# Designing a minibinder for a Haloprofundus DUF7344 protein

The target is a DUF7344 domain-containing protein from Haloprofundus.

Target sequence: MAQKSNTEAVTTSRLLSSQRRVHALLALREAEAAMTLPVLVYETALREVDSPSDVTEDHLERVEITLRHVHLPKLAEFEVIRHDPDDERVSLTDDVETLESIIEAVF

Starting binder: SRERERERRALRALRTILEIILELLEEKGMRPEDEEVRTLLDLAEEVATAPEFRGAKGPVVGLLPAAVEGDVEAIRRVLRRVRALERR

Predicted complex (target, then binder):
């Protein structure tokens, strides 16, 4: 059946519709380890600017708000990440098929 | 004071949320019914009705119904009031 492929394509398209969400996923992939939310916020913000000195406190606050309330919940809903309820750690899930689809789409 | 500092943090958070919403609606071409915008509108309402907003509620609450439906002009009016309160 093609339903599995269609579901993966729809899921990938929805998850990649936000550059910030893509940047967060790339940060998690490159780390190959769980991150705390503050670290993920900083790593995501870095990918949105040309130089580390361009990361401001206002920029970090905007990244944190959208990651915490919008992007990480959506990524967790689709089982792409694990987000500890205590919000201390975020990591990529073990779901190989979902991750492969996202990785291929980014490249 | 601890109480005024909590109110100040809540005002800053609300300002930031409203600024993000306007960016999504006006610069990114999104709509109020899009899930990302809806989520942020709900968050803004939650912050604006929180106990920390005790002294600031009156100026903001009257405009809140139209703002949480995604009316850009209402959002701008709430944002102007939040910014004014933040400067006090």
């Amino acid at each position: 059946m093609a339903q599995k492929s269609n579901t993966e394509a729809v899921t990938t398209s929805r998850l990649l519709s936000s550059q910030r969400r893509v940047h967060a996923l790339l940060a998690l992939r490159e780390a190959e380890a769980a991150m705390t939310l503050p670290v993920l916020v900083y790593e995501t913000a870095l990918r949105e600017v040309d130089s580390p000195s361009d990361v401001t406190e206002d920029h970090l606050e905007r990244v944190e708000i959208t990651l915490r309330h919008v992007h990480l919940p959506k990524l967790a809903e689709f089982e792409v990440i694990r987000h500890d309820p205590d919000d201390e750690r975020v990591s990529l899930t073990d779901d190989v098929e979902t991750l492969e689809s996202i990785i291929e789409a980014v490249f | 004071s601890r109480e005024r500092e909590r109110e100040r943090r809540a005002l800053r958070a609300l300002r930031t949320i409203l600024e993000i919403i306007l960016e999504l609606l006006e610069e990114k071409g999104m709509r109020p019914e899009d899930e990302e915008v809806r989520t942020l509108l709900d968050l803004a309402e939650e912050v604006a009705t929180a106990p920390e907003f005790r002294g600031a509620k009156g100026p903001v609450v009257g405009l809140l119904p139209a703002a949480v439906e995604g009316d850009v002009e209402a959002i701008r009016r709430v944002l102007r009031r939040v910014r004014a309160l933040e400067r006090r």

Every structure and every verdict on binding here comes from computation, not measurement.

## Around target His69 and Ile65

Q: The starting binder is the first template, the best design so far. Its Thr39, on helix 2, grazes target His69 and Val70. What is the expected effect of Thr39→Tyr?

A: It is expected to diminish binding greatly. No reliable pose emerges, perhaps because the ring needs more room than this spot offers.

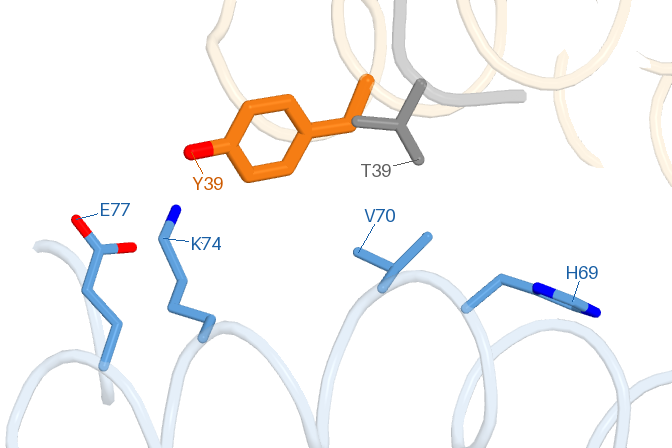
Thr39→Tyr near target His69, Val70, Lys74 and Glu77, with the old side chain gray, the new orange and target residues blue. In every panel, a dashed line is a polar contact in that particular model; a bond that most other predictions lack is treated as absent in the text.

Q: Binder Ile17, on helix 1, rests against target Ile65. Does Ile17→Val leave predicted binding unchanged?

A: Essentially yes, and the template stays. Valine still reaches Ile65, so the extra carbon seems dispensable.

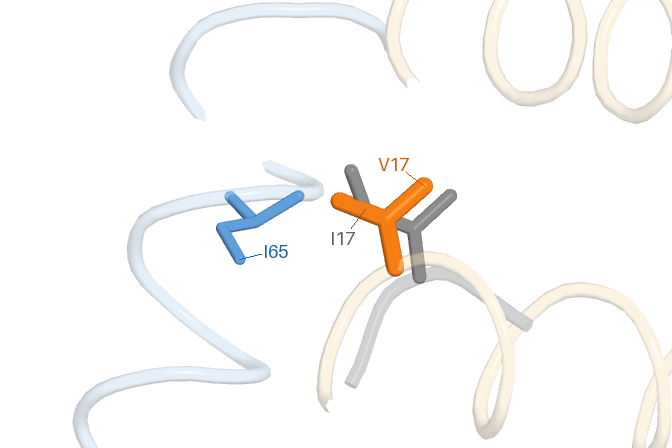
Ile17→Val beside target Ile65.

Q: Binder Ile17 meets target Ile65, while Ala66, on helix 3, has no steady contact. Which direction does predicted binding move with Ile17→Thr/Ala66→Lys?

A: Upward, making this candidate the template. Thr17 only brushes Ile65 and Lys66 finds no steady partner, so the contacts explain neither the gain nor which swap supplies it.

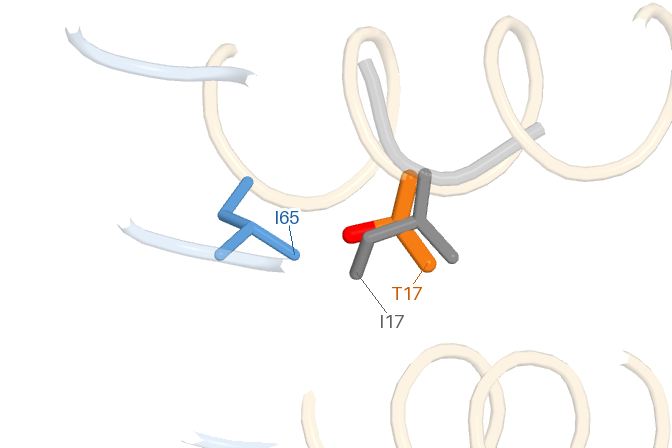
Ile17→Thr beside target Ile65.

Q: Binder Leu40, on helix 2, lies against target Val70. If you tried Leu40→Thr, what would you anticipate?

A: A steep predicted decline, with no dependable pose. Short, polar threonine probably cannot cover the nonpolar valine as leucine does.

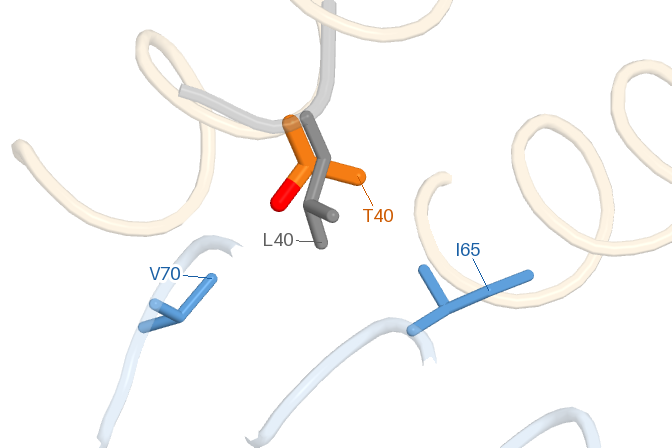
Leu40→Thr on the template's pose, near target Ile65 and Val70.

## Along target Asp58 to Ile65

Q: On binder helix 1, Thr16 touches target Glu61, Arg62 and Ile65, while Leu24 has no steady contact. What should Thr16→Leu/Leu24→Ala do?

A: It is expected to enhance binding, and both swaps enter the template. Leu16 lies against Asp58, Glu61 and Arg62, plausibly using the carbon stems of these charged side chains. Binder Arg12 gains a salt bridge to Asp58 and a hydrogen bond to the Glu57 backbone. Ala24 makes no steady contact, and this candidate alone cannot divide the credit.

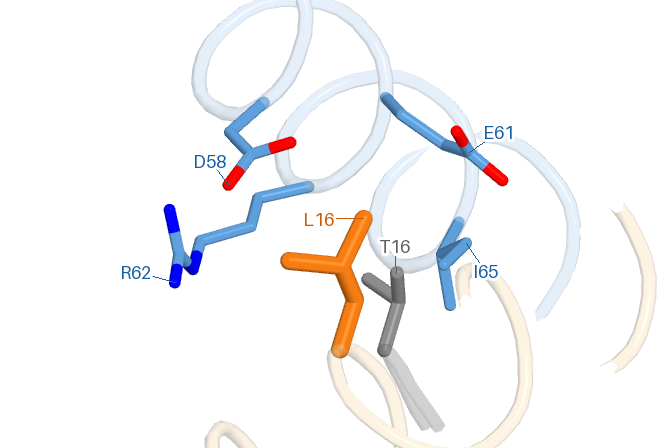
Thr16→Leu among target Asp58, Glu61, Arg62 and Ile65.

Q: Binder Leu16 now sits on target Asp58, Glu61 and Arg62. Does Leu16→Thr leave predicted binding unchanged?

A: No, it goes down. Threonine trades Asp58 for Ile65, and binder Arg12 loses its Asp58 bridge and backbone hydrogen bond, though it pairs with Glu57. This isolates a benefit of leucine, probably its longer nonpolar reach.

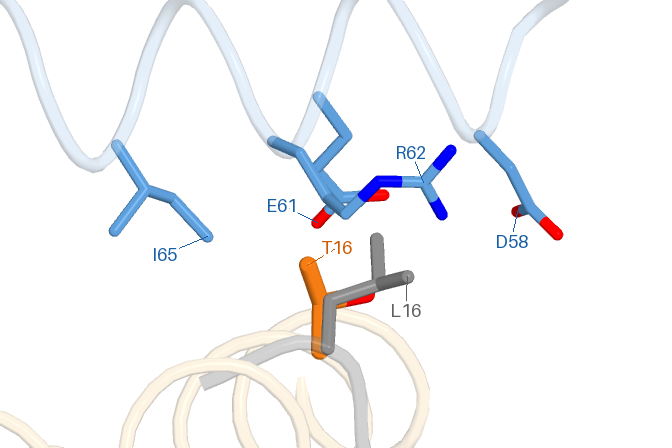
Leu16→Thr among target Asp58, Glu61, Arg62 and Ile65.

Q: Binder Leu16 keeps those partners, and Thr39 now presses on target His69. Which way does predicted binding move with Leu16→Val/Thr39→Ala?

A: Downward. Valine, like threonine, touches Glu61, Arg62 and Ile65 but misses Asp58, and Ala39 scarcely meets His69. Either shortening could be responsible.

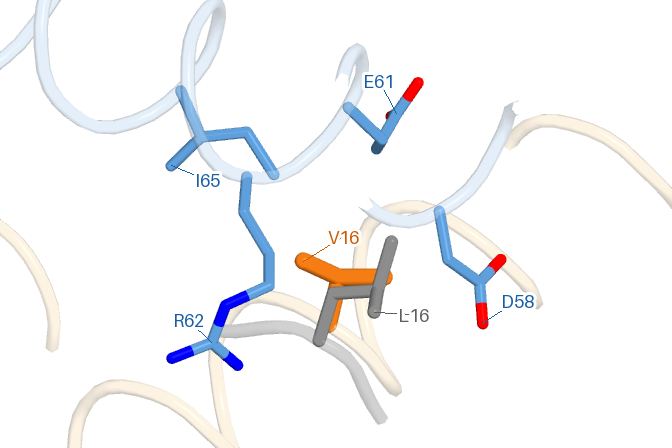
Leu16→Val among target Asp58, Glu61, Arg62 and Ile65.

Q: Binder Glu19, on helix 1, forms a salt bridge with target Arg62. What would you anticipate from Glu19→Thr?

A: A large predicted decline. Threonine hardly reaches Arg62, and binder Arg12 loses its hold on Glu57. Binder Glu23 picks up a bridge to Arg62 without rescuing the candidate, suggesting that the charge is best supplied from position 19.

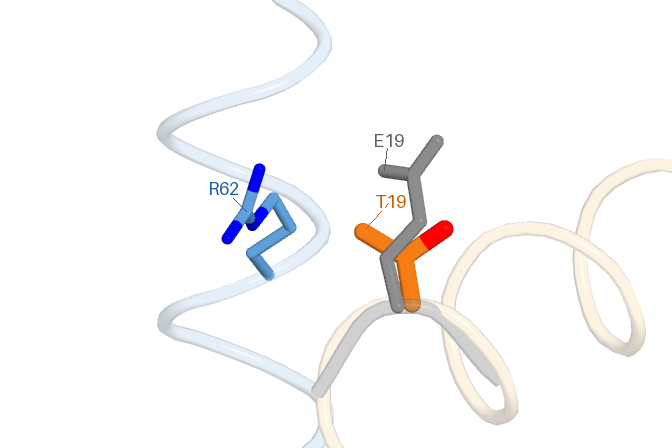
Glu19→Thr beside target Arg62.

Q: Binder Ala13, on helix 1, skims target Glu61 and Ile65. What is the expected effect of Ala13→Arg?

A: It is expected to enhance binding, and becomes the template. Arg13 bridges to Glu61 and Glu64, lies along Ile65 and hydrogen-bonds to His69. These contacts probably outweigh the nearby positive charge of target Arg68. The pose also shifts, pairing binder Arg12 with Glu57 and bringing binder Lys28 onto target Leu16.

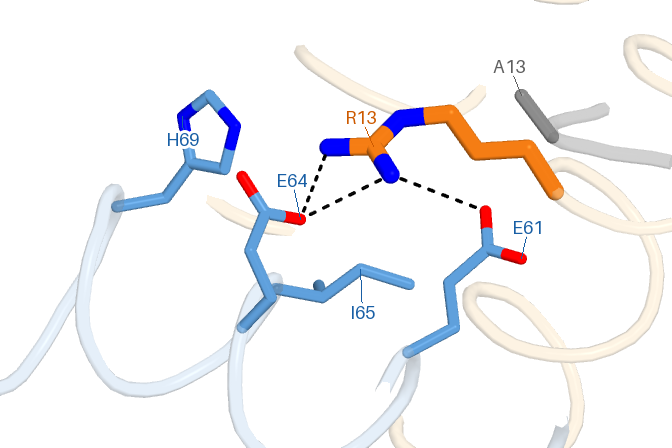
Ala13→Arg among target Glu61, Glu64, Ile65 and His69.

## The target's Leu15 loop and neighboring helices

Q: Binder Arg15, on helix 1, pairs with target Asp58 but lies near the like-charged Arg62. Met30, in a binder loop, contacts target Leu15. Does Arg15→Leu/Met30→Glu leave predicted binding unchanged?

A: No, it drops sharply, and the pose becomes uncertain. Removing a salt bridge or placing a charge against leucine could each be to blame.

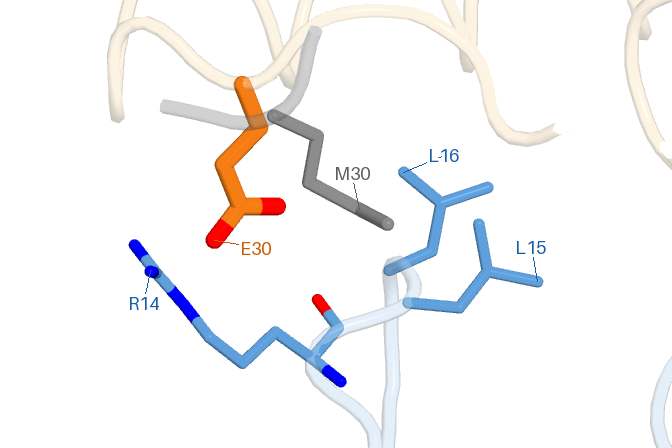
Met30→Glu on the template's pose, near target Arg14, Leu15 and Leu16.

Q: Binder Leu16 rests on target Asp58, Glu61 and Arg62, and Leu40 on target Val70. Where does predicted binding go with Leu16→Tyr/Leu40→Gln?

A: Far downward, with no trustworthy pose. Tyrosine may be too bulky, or glutamine too polar for Val70; the pair cannot tell us which.

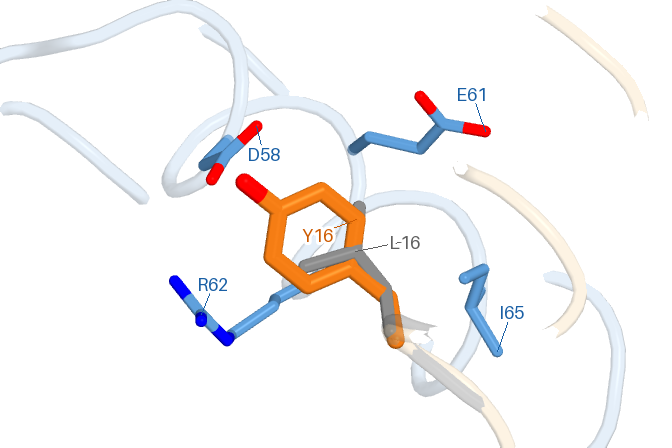
Leu16→Tyr on the template's pose, among target Asp58, Glu61, Arg62 and Ile65.

Q: Binder Glu19 bridges to target Arg62, and Leu40 covers target Val70. If you tried Glu19→Gln/Leu40→His, what would you anticipate?

A: A predicted decline. Gln19 hydrogen-bonds to Arg62 and His40 still meets Val70, but the pose shifts. Binder Lys28 leaves target Leu16, and binder Glu36 loses a bridge to target Arg21. Both replacements may be poorer matches, one uncharged and the other more polar.

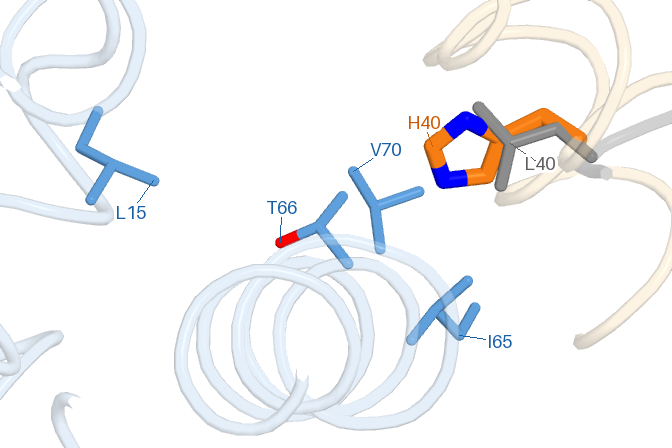
Leu40→His near target Leu15, Ile65, Thr66 and Val70.

Q: Binder Ile20, on helix 1, nestles against target Arg62, Ile65 and Thr66, while Met30 touches target Leu15. What should Ile20→Arg/Met30→Arg do?

A: It is expected to diminish binding severely, leaving no credible pose. Both swaps put a charge where a nonpolar side chain made contact, and either might be costly.

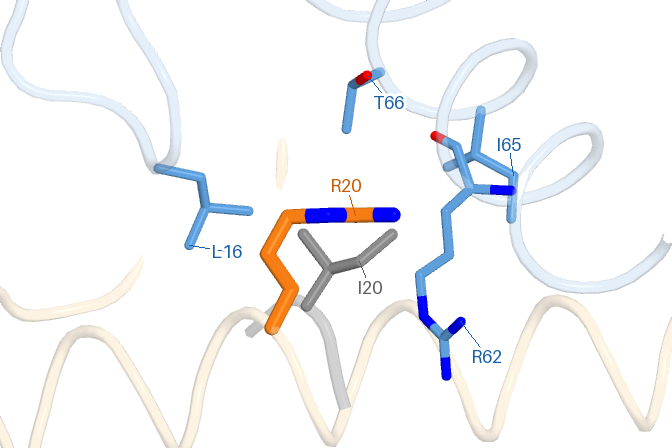
Ile20→Arg on the template's pose, near target Leu16, Arg62, Ile65 and Thr66.

Q: Binder Lys28, on helix 1, leans on target Leu16. Does Lys28→Arg leave predicted binding unchanged?

A: Yes, roughly, so the template keeps lysine. Arg28 has no steady contact and binder Glu36 loses its bridge to target Arg21, suggesting that neither interaction is essential.

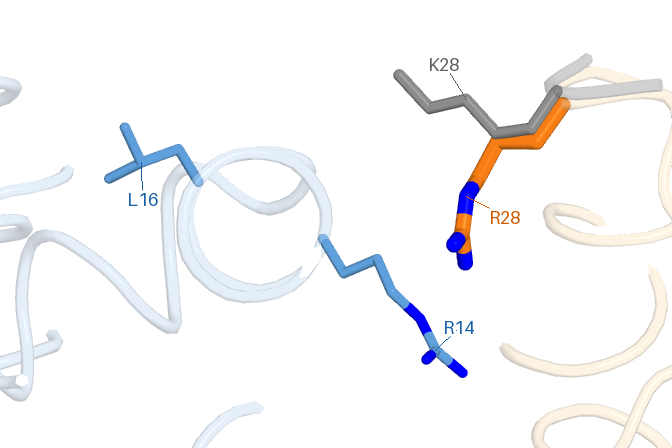
Lys28→Arg near target Arg14 and Leu16.

## Around target Glu61 to His69

Q: Binder Arg13 engages target Glu61, Glu64, Ile65 and His69, while Ala24 grazes target Leu16. Which direction does predicted binding move with Arg13→Phe/Ala24→Leu?

A: Downward. Phe13 keeps only the Ile65 contact, and Leu24 finds no steady partner. Losing arginine's salt bridges and hydrogen bond is a likely cause, though Leu24 may contribute.

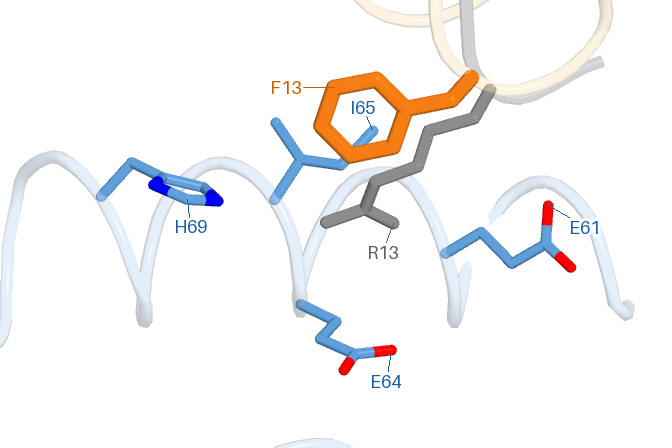
Arg13→Phe among target Glu61, Glu64, Ile65 and His69.

Q: Binder Ile20 still sits against target Arg62, Ile65 and Thr66. What would you anticipate from Ile20→Arg alone?

A: A steep predicted decline, with no reliable pose, so this swap is damaging even with Met30 intact. It probably crowds a long, positive side chain into a partly nonpolar site beside Arg62.

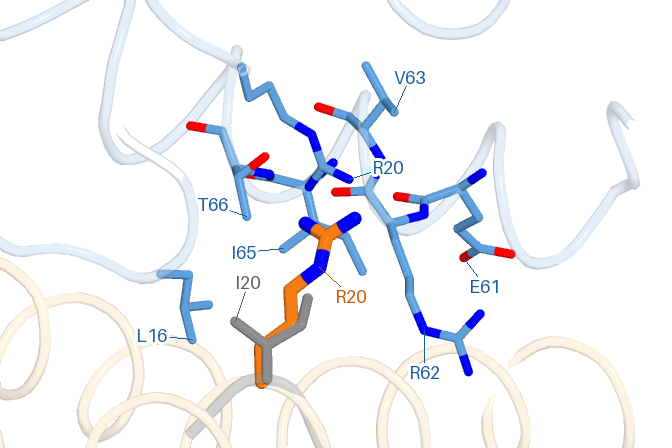
Ile20→Arg on the template's pose, near target Leu16, Arg20, Glu61, Arg62, Val63, Ile65 and Thr66.

## The complex and what the target wants

The best design carries Ala13→Arg/Thr16→Leu/Ile17→Thr/Leu24→Ala/Ala66→Lys. It is predicted to bind far better than the starting binder, with a confidently modelled interface.

Final binder: SRERERERRALRRLRLTLEIILEALEEKGMRPEDEEVRTLLDLAEEVATAPEFRGAKGPVVGLLPKAVEGDVEAIRRVLRRVRALERR

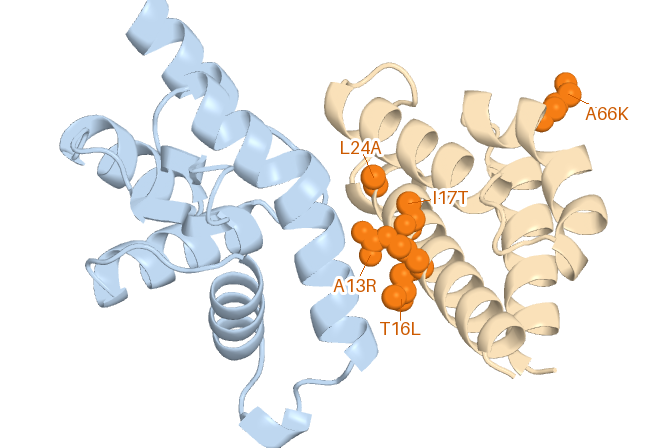
The final complex, with the target pale blue, the binder pale orange and side chains that differ from the start as orange spheres.

On binder helix 1, the predictions favor complementary charges around nonpolar contacts. Arginine at 13 suits target Glu61 and Glu64, and glutamate at 19 suits target Arg62. Between them, leucine at 16 outperforms threonine, while isoleucine at 20 covers target Arg62, Ile65 and Thr66. Binder Arg12 and Arg15 add bridges to the target's acidic stretch, though neither is tested alone.

On helix 2, they favor leucine at 40 against target Val70 and a modest side chain such as threonine at 39 against His69. Binder Leu43 on target His69, Glu35 on target Lys74 and Met30 on target Leu15 also feature in the model, with their individual worth unresolved. Positions 17 and 28 tolerate conservative swaps.

Above all, the predictions argue against arginine at 20, tyrosine at 39, and threonine at 19 or 40.